Nanobody design against a Ralstonia solanacearum phage tail assembly chaperone

The target is a phage tail assembly chaperone from Ralstonia solanacearum.

Target sequence: MSFKIALSETYRAPVEVTLPNEAGEAETSEFTAVFRRCTTTQLTELAEKSPRLVMAEVLAGWDGLVNGDGTAVPVTVDTRAALLEIPQALQALNQSFWTSVSTARAKN

Starting nanobody, numbered sequentially along the chain: QVQLQESGGGLVQAGGSLRLSCTASGRTSKFLFMGWFRQAPGKDREFVAAIMANGNYTDNAGSVKGRFTISRDNAKNTVYLQMNSLKPEDTAVYYCAAKSGVIIRLESDYDYWGQGTQVTVSS

Folding the sequences together gives this model.
Amino acid sequence: MSFKIALSETYRAPVEVTLPNEAGEAETSEFTAVFRRCTTTQLTELAEKSPRLVMAEVLAGWDGLVNGDGTAVPVTVDTRAALLEIPQALQALNQSFWTSVSTARAKN
Amino acid sequence: QVQLQESGGGLVQAGGSLRLSCTASGRTSKFLFMGWFRQAPGKDREFVAAIMANGNYTDNAGSVKGRFTISRDNAKNTVYLQMNSLKPEDTAVYYCAAKSGVIIRLESDYDYWGQGTQVTVSS
């Protein structure tokens, strides 16, 4: 496939989050983040910001994030804010974002 | 105008630990990443680890994951590589590098390089 100069505004990246469950055992969850594409200039500016400020600018949505009852967590202002208040989720999102832009690898 | 100065290399026994330091001077505000590469005799230079200038993202090569930790002290403009559980195959010249671009694993994308520091791990 040829490189397209007019790329989509967003792209998807995997996120892996590990949290203790109610019994204190580590549980690992996966979901897909939707990130905004950034120019080189924007990435330079984001590199000076905290993970929370970076996610505030680039996290556009997600797929595969579920509630305890298995229902999907919709993408809203409130759910996005709640997600970013979970320290392990914020760190996992930040890791996913910078990996996606800094390694620039094609996935099979 | 920009200089990177490594320190902390030396001889260590297998299983031991060593901490490398890299201090940046000059016009360093343009760096997005600082990191470490290494070159063993007869081999190509390879990526070891990188850290974002504000310290909020790190990446490690798989061969050193869990054993090496990159960190930084922004007040001292210094990046550290803590090397634990050292193996003879970690023997190499370790180079500090810095860049303004966002691709961190390709050595061709790094604009500034230190002179290197030898790490020798004896069995």

All structures and changes in binding described here are computed by a model, not measured.

Trial 1. F33L, in CDR1 of the binder, weakens predicted binding. The mutation trades an aromatic ring for a smaller, branched side chain. The model cannot place either version reliably on the target, so no contacts explain the difference. The starting design remains the current lead.

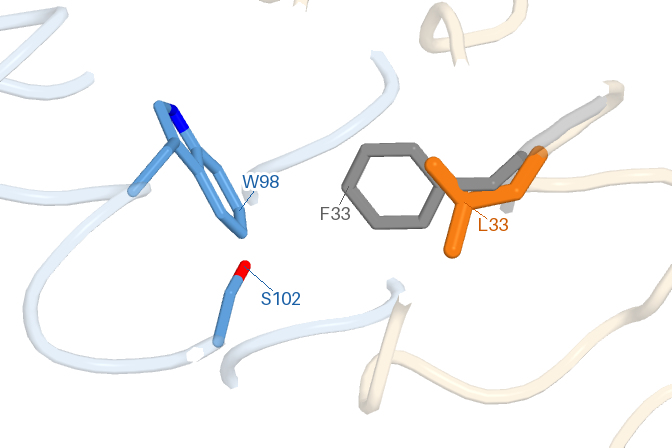
F33L near target Trp98 and Ser102, with the old side chain in gray, the new one in orange and target residues in blue. Only one of the repeated predictions is pictured each time, with dashes for its possible hydrogen bonds; the text goes by what most predictions agree on, which may be fewer bonds.

Trial 2. R105D, in CDR3, makes the nanobody more likely to bind, by the model. The complex now has a well-defined arrangement, in which binder Asp105 rests against target Thr103, Ala104 and Arg105. It hydrogen-bonds to the backbone of the last two and forms a salt bridge with target Arg105. A carboxylate can accept hydrogen bonds from backbone amides, whereas the binder's original arginine cannot and may also be repelled by the target's. This variant becomes the current lead.

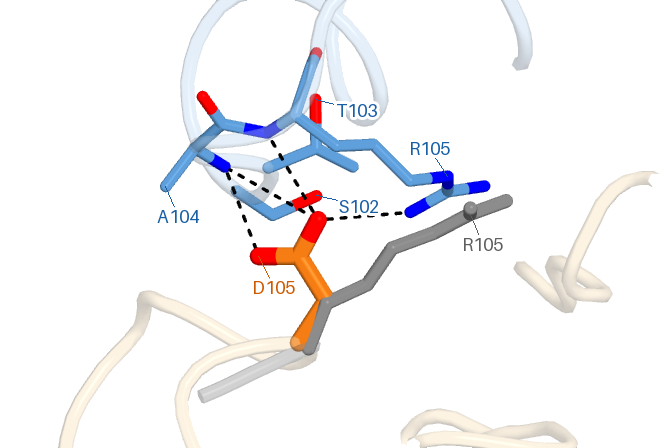
R105D with target Ser102, Thr103, Ala104 and Arg105.

Trial 3. F33L together with N54Y, in CDR2, leaves predicted binding about the same. In the current lead, binder Phe33 grazes target Ser102, and binder Asn54 hydrogen-bonds to the backbone of target Ala47 and Lys49. The variant docks differently, with its Leu33 against target Val77 and Asp78 and its Tyr54 against target Arg52, Leu53 and Ala56. The new arrangement offers no predicted advantage, and neither mutation is kept.

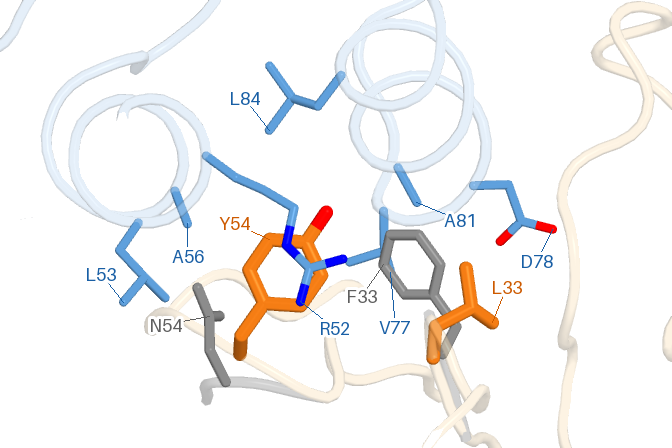
N54Y and F33L, with the old binder laid onto the new pose, near target Arg52, Leu53, Ala56, Val77 and Asp78.

Trial 4. With Y57R in CDR2 and L106N in CDR3, predicted binding is far weaker. Binder Tyr57 lies against Gln95, Trp98 and Thr99 of a target helix and hydrogen-bonds to both the backbone and side chain of that threonine. Binder Leu106 covers target Ala104. The variant has no reliable placement, plausibly because charged and polar groups replace these packing surfaces, though the two effects cannot be separated. The current lead stays.

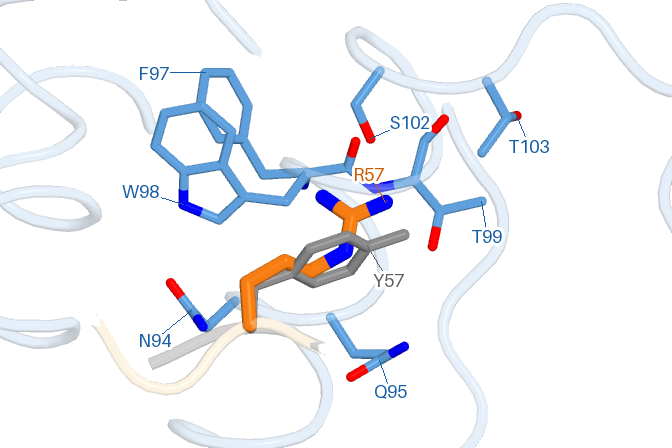
Y57R, with the variant laid onto the earlier design's pose, among target residues including Gln95, Trp98 and Thr99.

Trial 5. T58H in CDR2 and I103P in CDR3 are expected to hurt binding badly. Binder Thr58 uses its backbone to hydrogen-bond to target Gln95, and binder Ile103 sits against target Ser102 and Ala104. After the mutations, the model finds no convincing complex. Proline may distort CDR3 and histidine may crowd CDR2, but the trial isolates neither, and both are dropped.

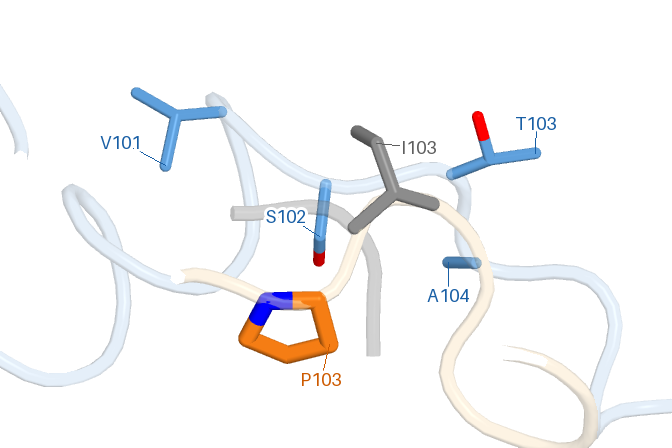
I103P beside target Val101, Ser102, Thr103 and Ala104.

Trial 6. N54R makes binding less likely, by the model. Binder Asn54's hydrogen bonds to the backbone of target Ala47 and Lys49 give way to packing and a salt bridge between the new arginine and target Glu48. Binder Gly55 gains a main-chain hydrogen bond with target Ala47, but binder Asp105 loses its salt bridge to target Arg105 and its hydrogen bond to that residue's backbone. The gains apparently do not cover the losses, and the current lead is unchanged.

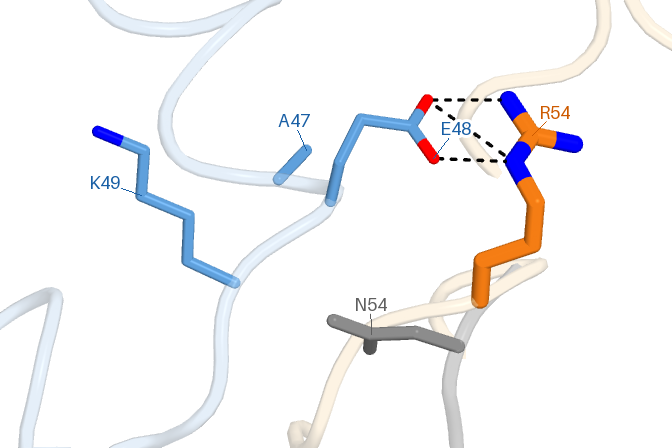
N54R with target Ala47, Glu48 and Lys49.

Trial 7. Predicted binding is weaker with D105G. Glycine has no side chain to stand in for the aspartate along target Thr103 to Arg105, and it makes no lasting contact. The binder shifts, bringing its framework Phe47 against target Arg105, while its Ile104 loses a main-chain hydrogen bond with target Ser102 and contact with target Thr103. This suggests that binder Asp105 also holds the neighboring part of CDR3 in place. The aspartate is retained.

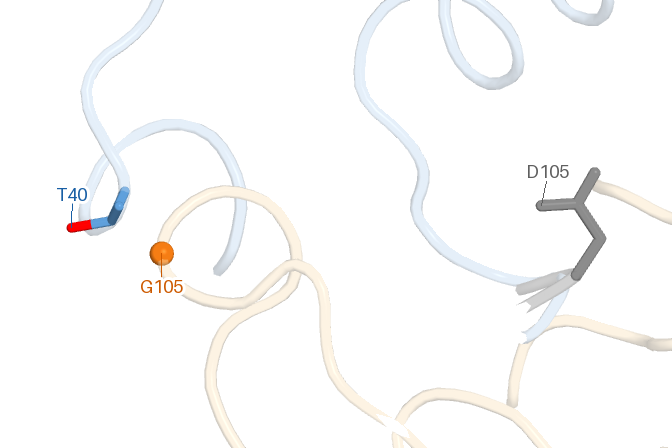
D105G, with the old binder laid onto the new pose, and target Thr40.

Trial 8. L32I, in CDR1, makes little difference to predicted binding. Binder Leu32 touches Thr44 and Ala47 on a target helix, whereas isoleucine reaches only the threonine. A nonpolar side chain of the same size seems adequate even without the alanine contact. The current lead keeps leucine.

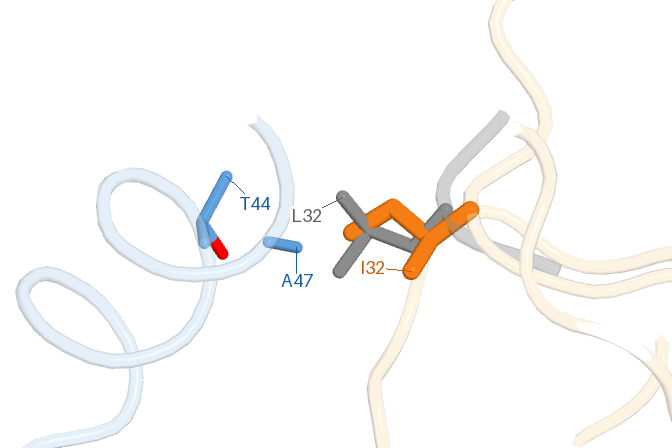
L32I next to target Thr44 and Ala47.

Trial 9. L106F is expected to hurt binding. Binder Leu106 rests on target Ala104, and with phenylalanine the model no longer settles on a docking position. Both side chains are hydrophobic, so the ring's size or shape is the likelier problem. The mutation is not carried forward.

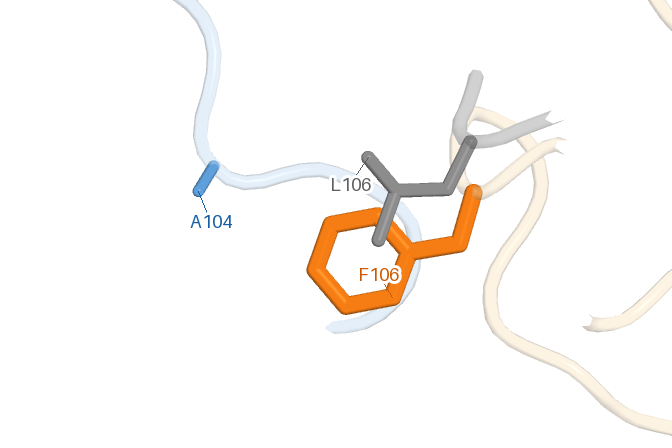
L106F beside target Ala104.

Trial 10. I103L gives weaker predicted binding. Binder Ile103 fits against target Ser102 and Ala104, while leucine only brushes the target from Val101 to Ala104. Binder Ile104 also loses its contact with target Thr103. Isoleucine branches next to the backbone and favors an extended chain, which may help CDR3 lie along this stretch. It stays in the current lead.

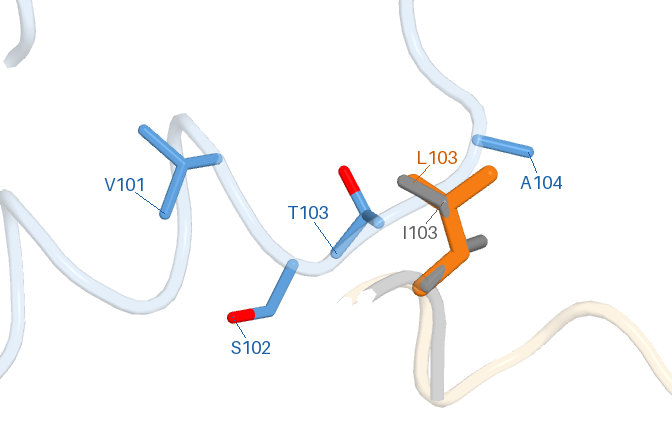
I103L with target Val101, Ser102, Thr103 and Ala104.

Trial 11. A53V in CDR2, combined with D105R, leaves the nanobody less likely to bind, by the model. Binder Ala53 has no persistent target contact, while D105R removes the carboxylate that engages target Ala104 and Arg105. As in the starting design, which also has this arginine, the binder's placement is uncertain. Trial 2 makes the reversal a likely cause, but the valine's own effect is unknown. Neither mutation is kept.

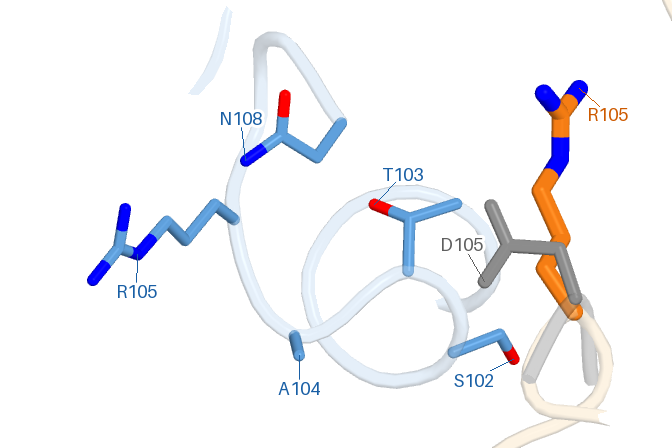
D105R near target Ser102, Thr103, Ala104, Arg105 and Asn108.

Trial 12. L32Y is expected to hurt binding. Binder Leu32 meets target Thr44 and Ala47, but the tyrosine variant yields no dependable complex. Since isoleucine is tolerated here, the space beside this helix may suit a medium aliphatic group better than a long ring with a polar tip. The current lead stands.

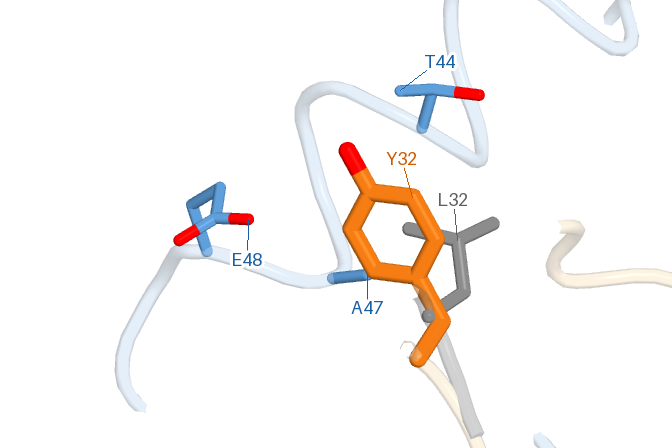
L32Y with target Thr44, Ala47 and Glu48.

Trial 13. Y57S makes predicted binding far weaker. Serine keeps a hydroxyl but lacks the ring that covers target Gln95, Trp98 and Thr99, and it is probably too short to reproduce the hydrogen bonds to that threonine. The model cannot place the variant with confidence. Unlike trial 4, this single mutation isolates the importance of binder Tyr57, which is retained.

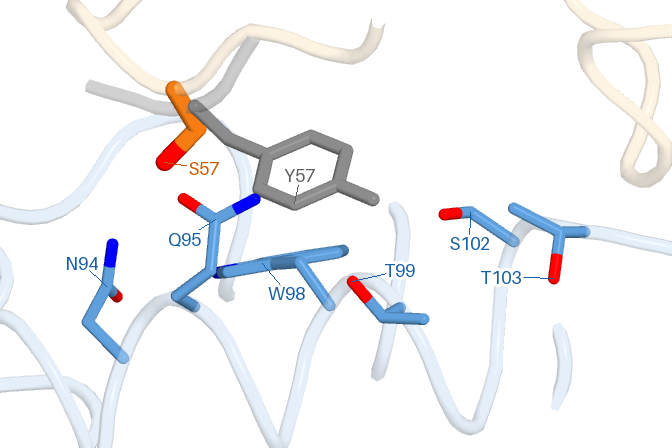
Y57S, with the variant laid onto the earlier design's pose, near target residues including Gln95, Trp98 and Thr99.

Trial 14. K99L, in CDR3, is expected to help binding. Neither lysine nor leucine is in steady contact with the target, but the backbone of binder Val102 gains a hydrogen bond to target Ser102. The effect therefore looks indirect, perhaps because a nonpolar residue at the base of CDR3 supports the loop's shape. The variant becomes the current lead.

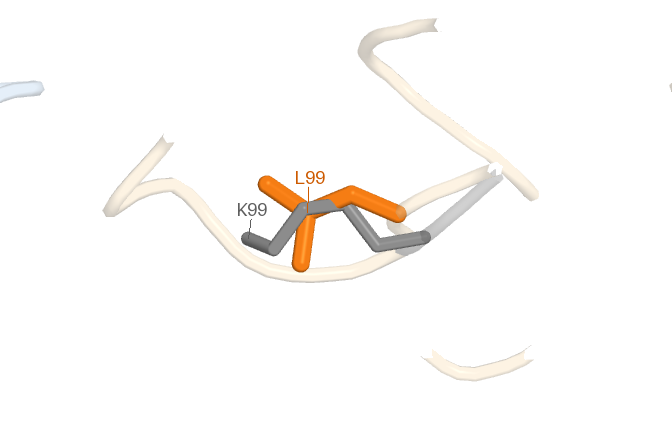
K99L, with no target residue close enough to be drawn.

Trial 15. With I103V and D105W, the nanobody is far less likely to bind, by the model. Valine shortens the side chain that meets target Ser102. Tryptophan puts a bulky, neutral ring in place of the aspartate that hydrogen-bonds to the backbone of target Ala104 and pairs with target Arg105. No clear docking position remains. The other substitutions of binder Asp105 make its loss a plausible cause, though valine may contribute, and both mutations are dropped.

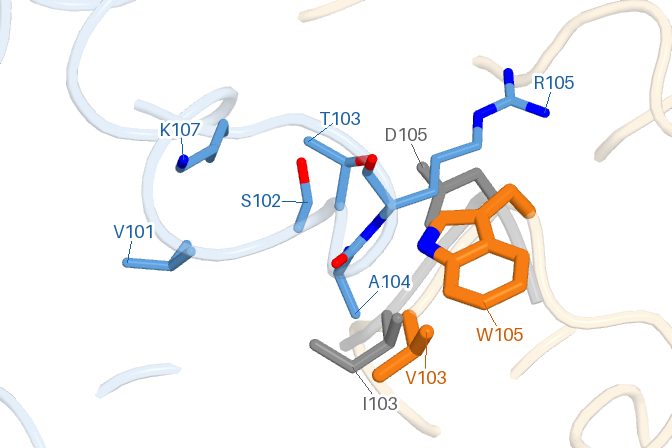
D105W and I103V alongside target Val101 to Arg105 and Lys107.

Trial 16. N56Y and D59L, both in CDR2, strengthen predicted binding. Binder Tyr56 keeps the asparagine's contact with target Pro51 and the hydrogen bond from its own backbone to target Asn94, and it also reaches target Ser50. Binder Leu59 gives up the aspartate's salt bridge with target Arg105 and only skims target Gln95, Thr99 and Thr103. Binder Asp105 loses its salt bridge too, and binder Ile104 loses contact with target Thr103. Added nonpolar surface may outweigh these losses, but neither mutation can be credited alone. Both enter the current lead.

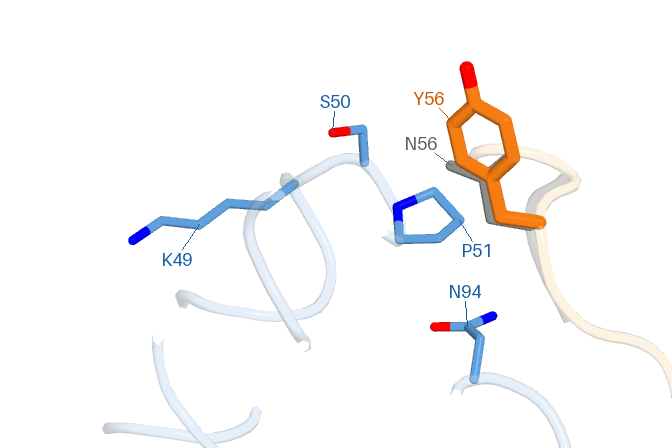
N56Y with target Lys49, Ser50, Pro51 and Asn94.

Trial 17. Predicted binding is essentially unchanged by Y56F. Phenylalanine makes the same contacts with target Ser50 and Pro51, and its backbone still hydrogen-bonds to target Asn94. The tyrosine hydroxyl thus appears dispensable, although the current lead keeps Tyr56.

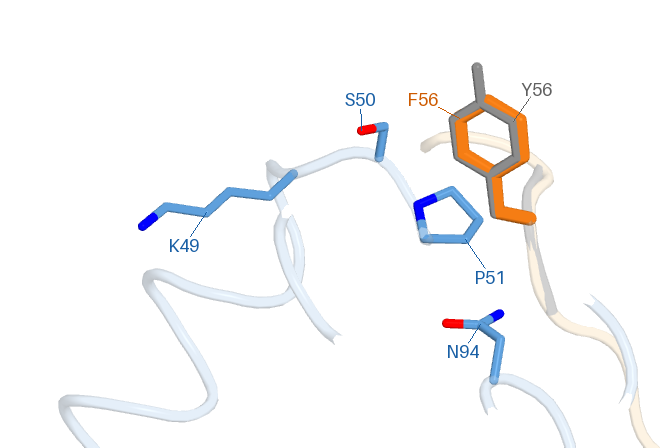
Y56F beside target Lys49, Ser50, Pro51 and Asn94.

Trial 18. N54R with T58S is expected neither to help nor to hurt. Binder Arg54 again trades hydrogen bonds to the backbone of target Ala47 and Lys49 for packing and a salt bridge with target Glu48. Binder Ser58 preserves the bond from its backbone to target Gln95, while binder Tyr57 loses its bond to the backbone of target Thr99. Arginine may cost less than in trial 6 because binder Asp105 no longer has a salt bridge to lose, but the serine could also play a part. Neither mutation is adopted.

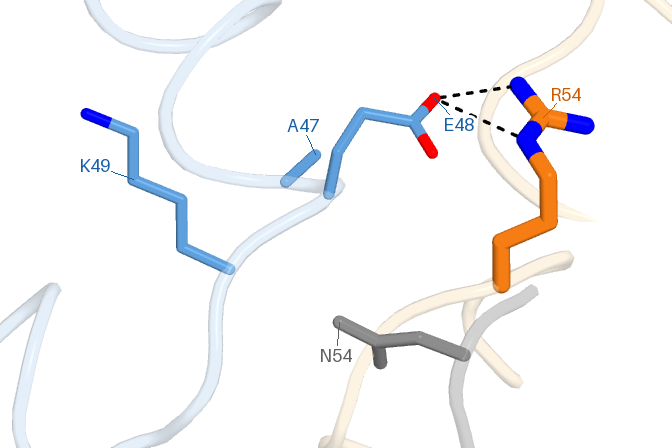
N54R near target Ala47, Glu48 and Lys49.

The best design overall comes from trial 16 and carries N56Y, D59L, K99L and R105D. Its predicted binding is far stronger than that of the starting design, and the model is confident of its interface.

Final sequence: QVQLQESGGGLVQAGGSLRLSCTASGRTSKFLFMGWFRQAPGKDREFVAAIMANGYYTLNAGSVKGRFTISRDNAKNTVYLQMNSLKPEDTAVYYCAALSGVIIDLESDYDYWGQGTQVTVSS

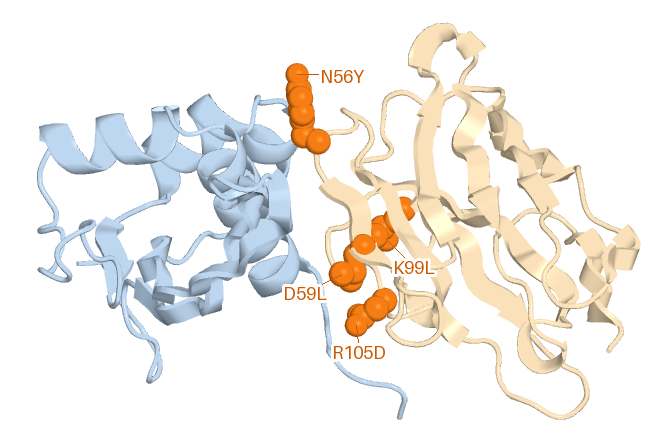
The whole final complex, with the target in pale blue, the binder in pale orange and side chains that differ from the start as orange spheres.

The predictions favor a binder that sets CDR2 against the target's helices and runs CDR3 along target Ser102 to Arg105. In CDR2, they favor tyrosine at 57, with its ring against target Gln95, Trp98 and Thr99 and hydrogen bonds to the threonine. Either tyrosine or phenylalanine suits binder position 56, over target Ser50 and Pro51, at least alongside leucine at 59. Asparagine at 54 serves the backbone of target Ala47 and Lys49. Binder position 58 bonds through its main chain, and binder Met52, never varied, touches target Ala47 and Trp98. In CDR1, leucine or isoleucine at 32 fits beside target Thr44.

In CDR3, the model prefers aspartate at 105, whose hydrogen bonds to the target backbone persist even without the salt bridge. It also favors isoleucine at 103, leucine at 106 and, away from direct contact, leucine at 99. Binder Val102 and Ile104 hold target Ser102 through backbone hydrogen bonds, so the loop's shape probably matters as much as its side chains.

The predictions argue against removing the binder's ring at 57, replacing its aspartate at 105 or isoleucine at 103, and putting aromatic rings at 32 or 106. They also give little reason to pursue salt bridges for their own sake: the one to target Glu48 brings no predicted gain, and the best design's modelled interface has none.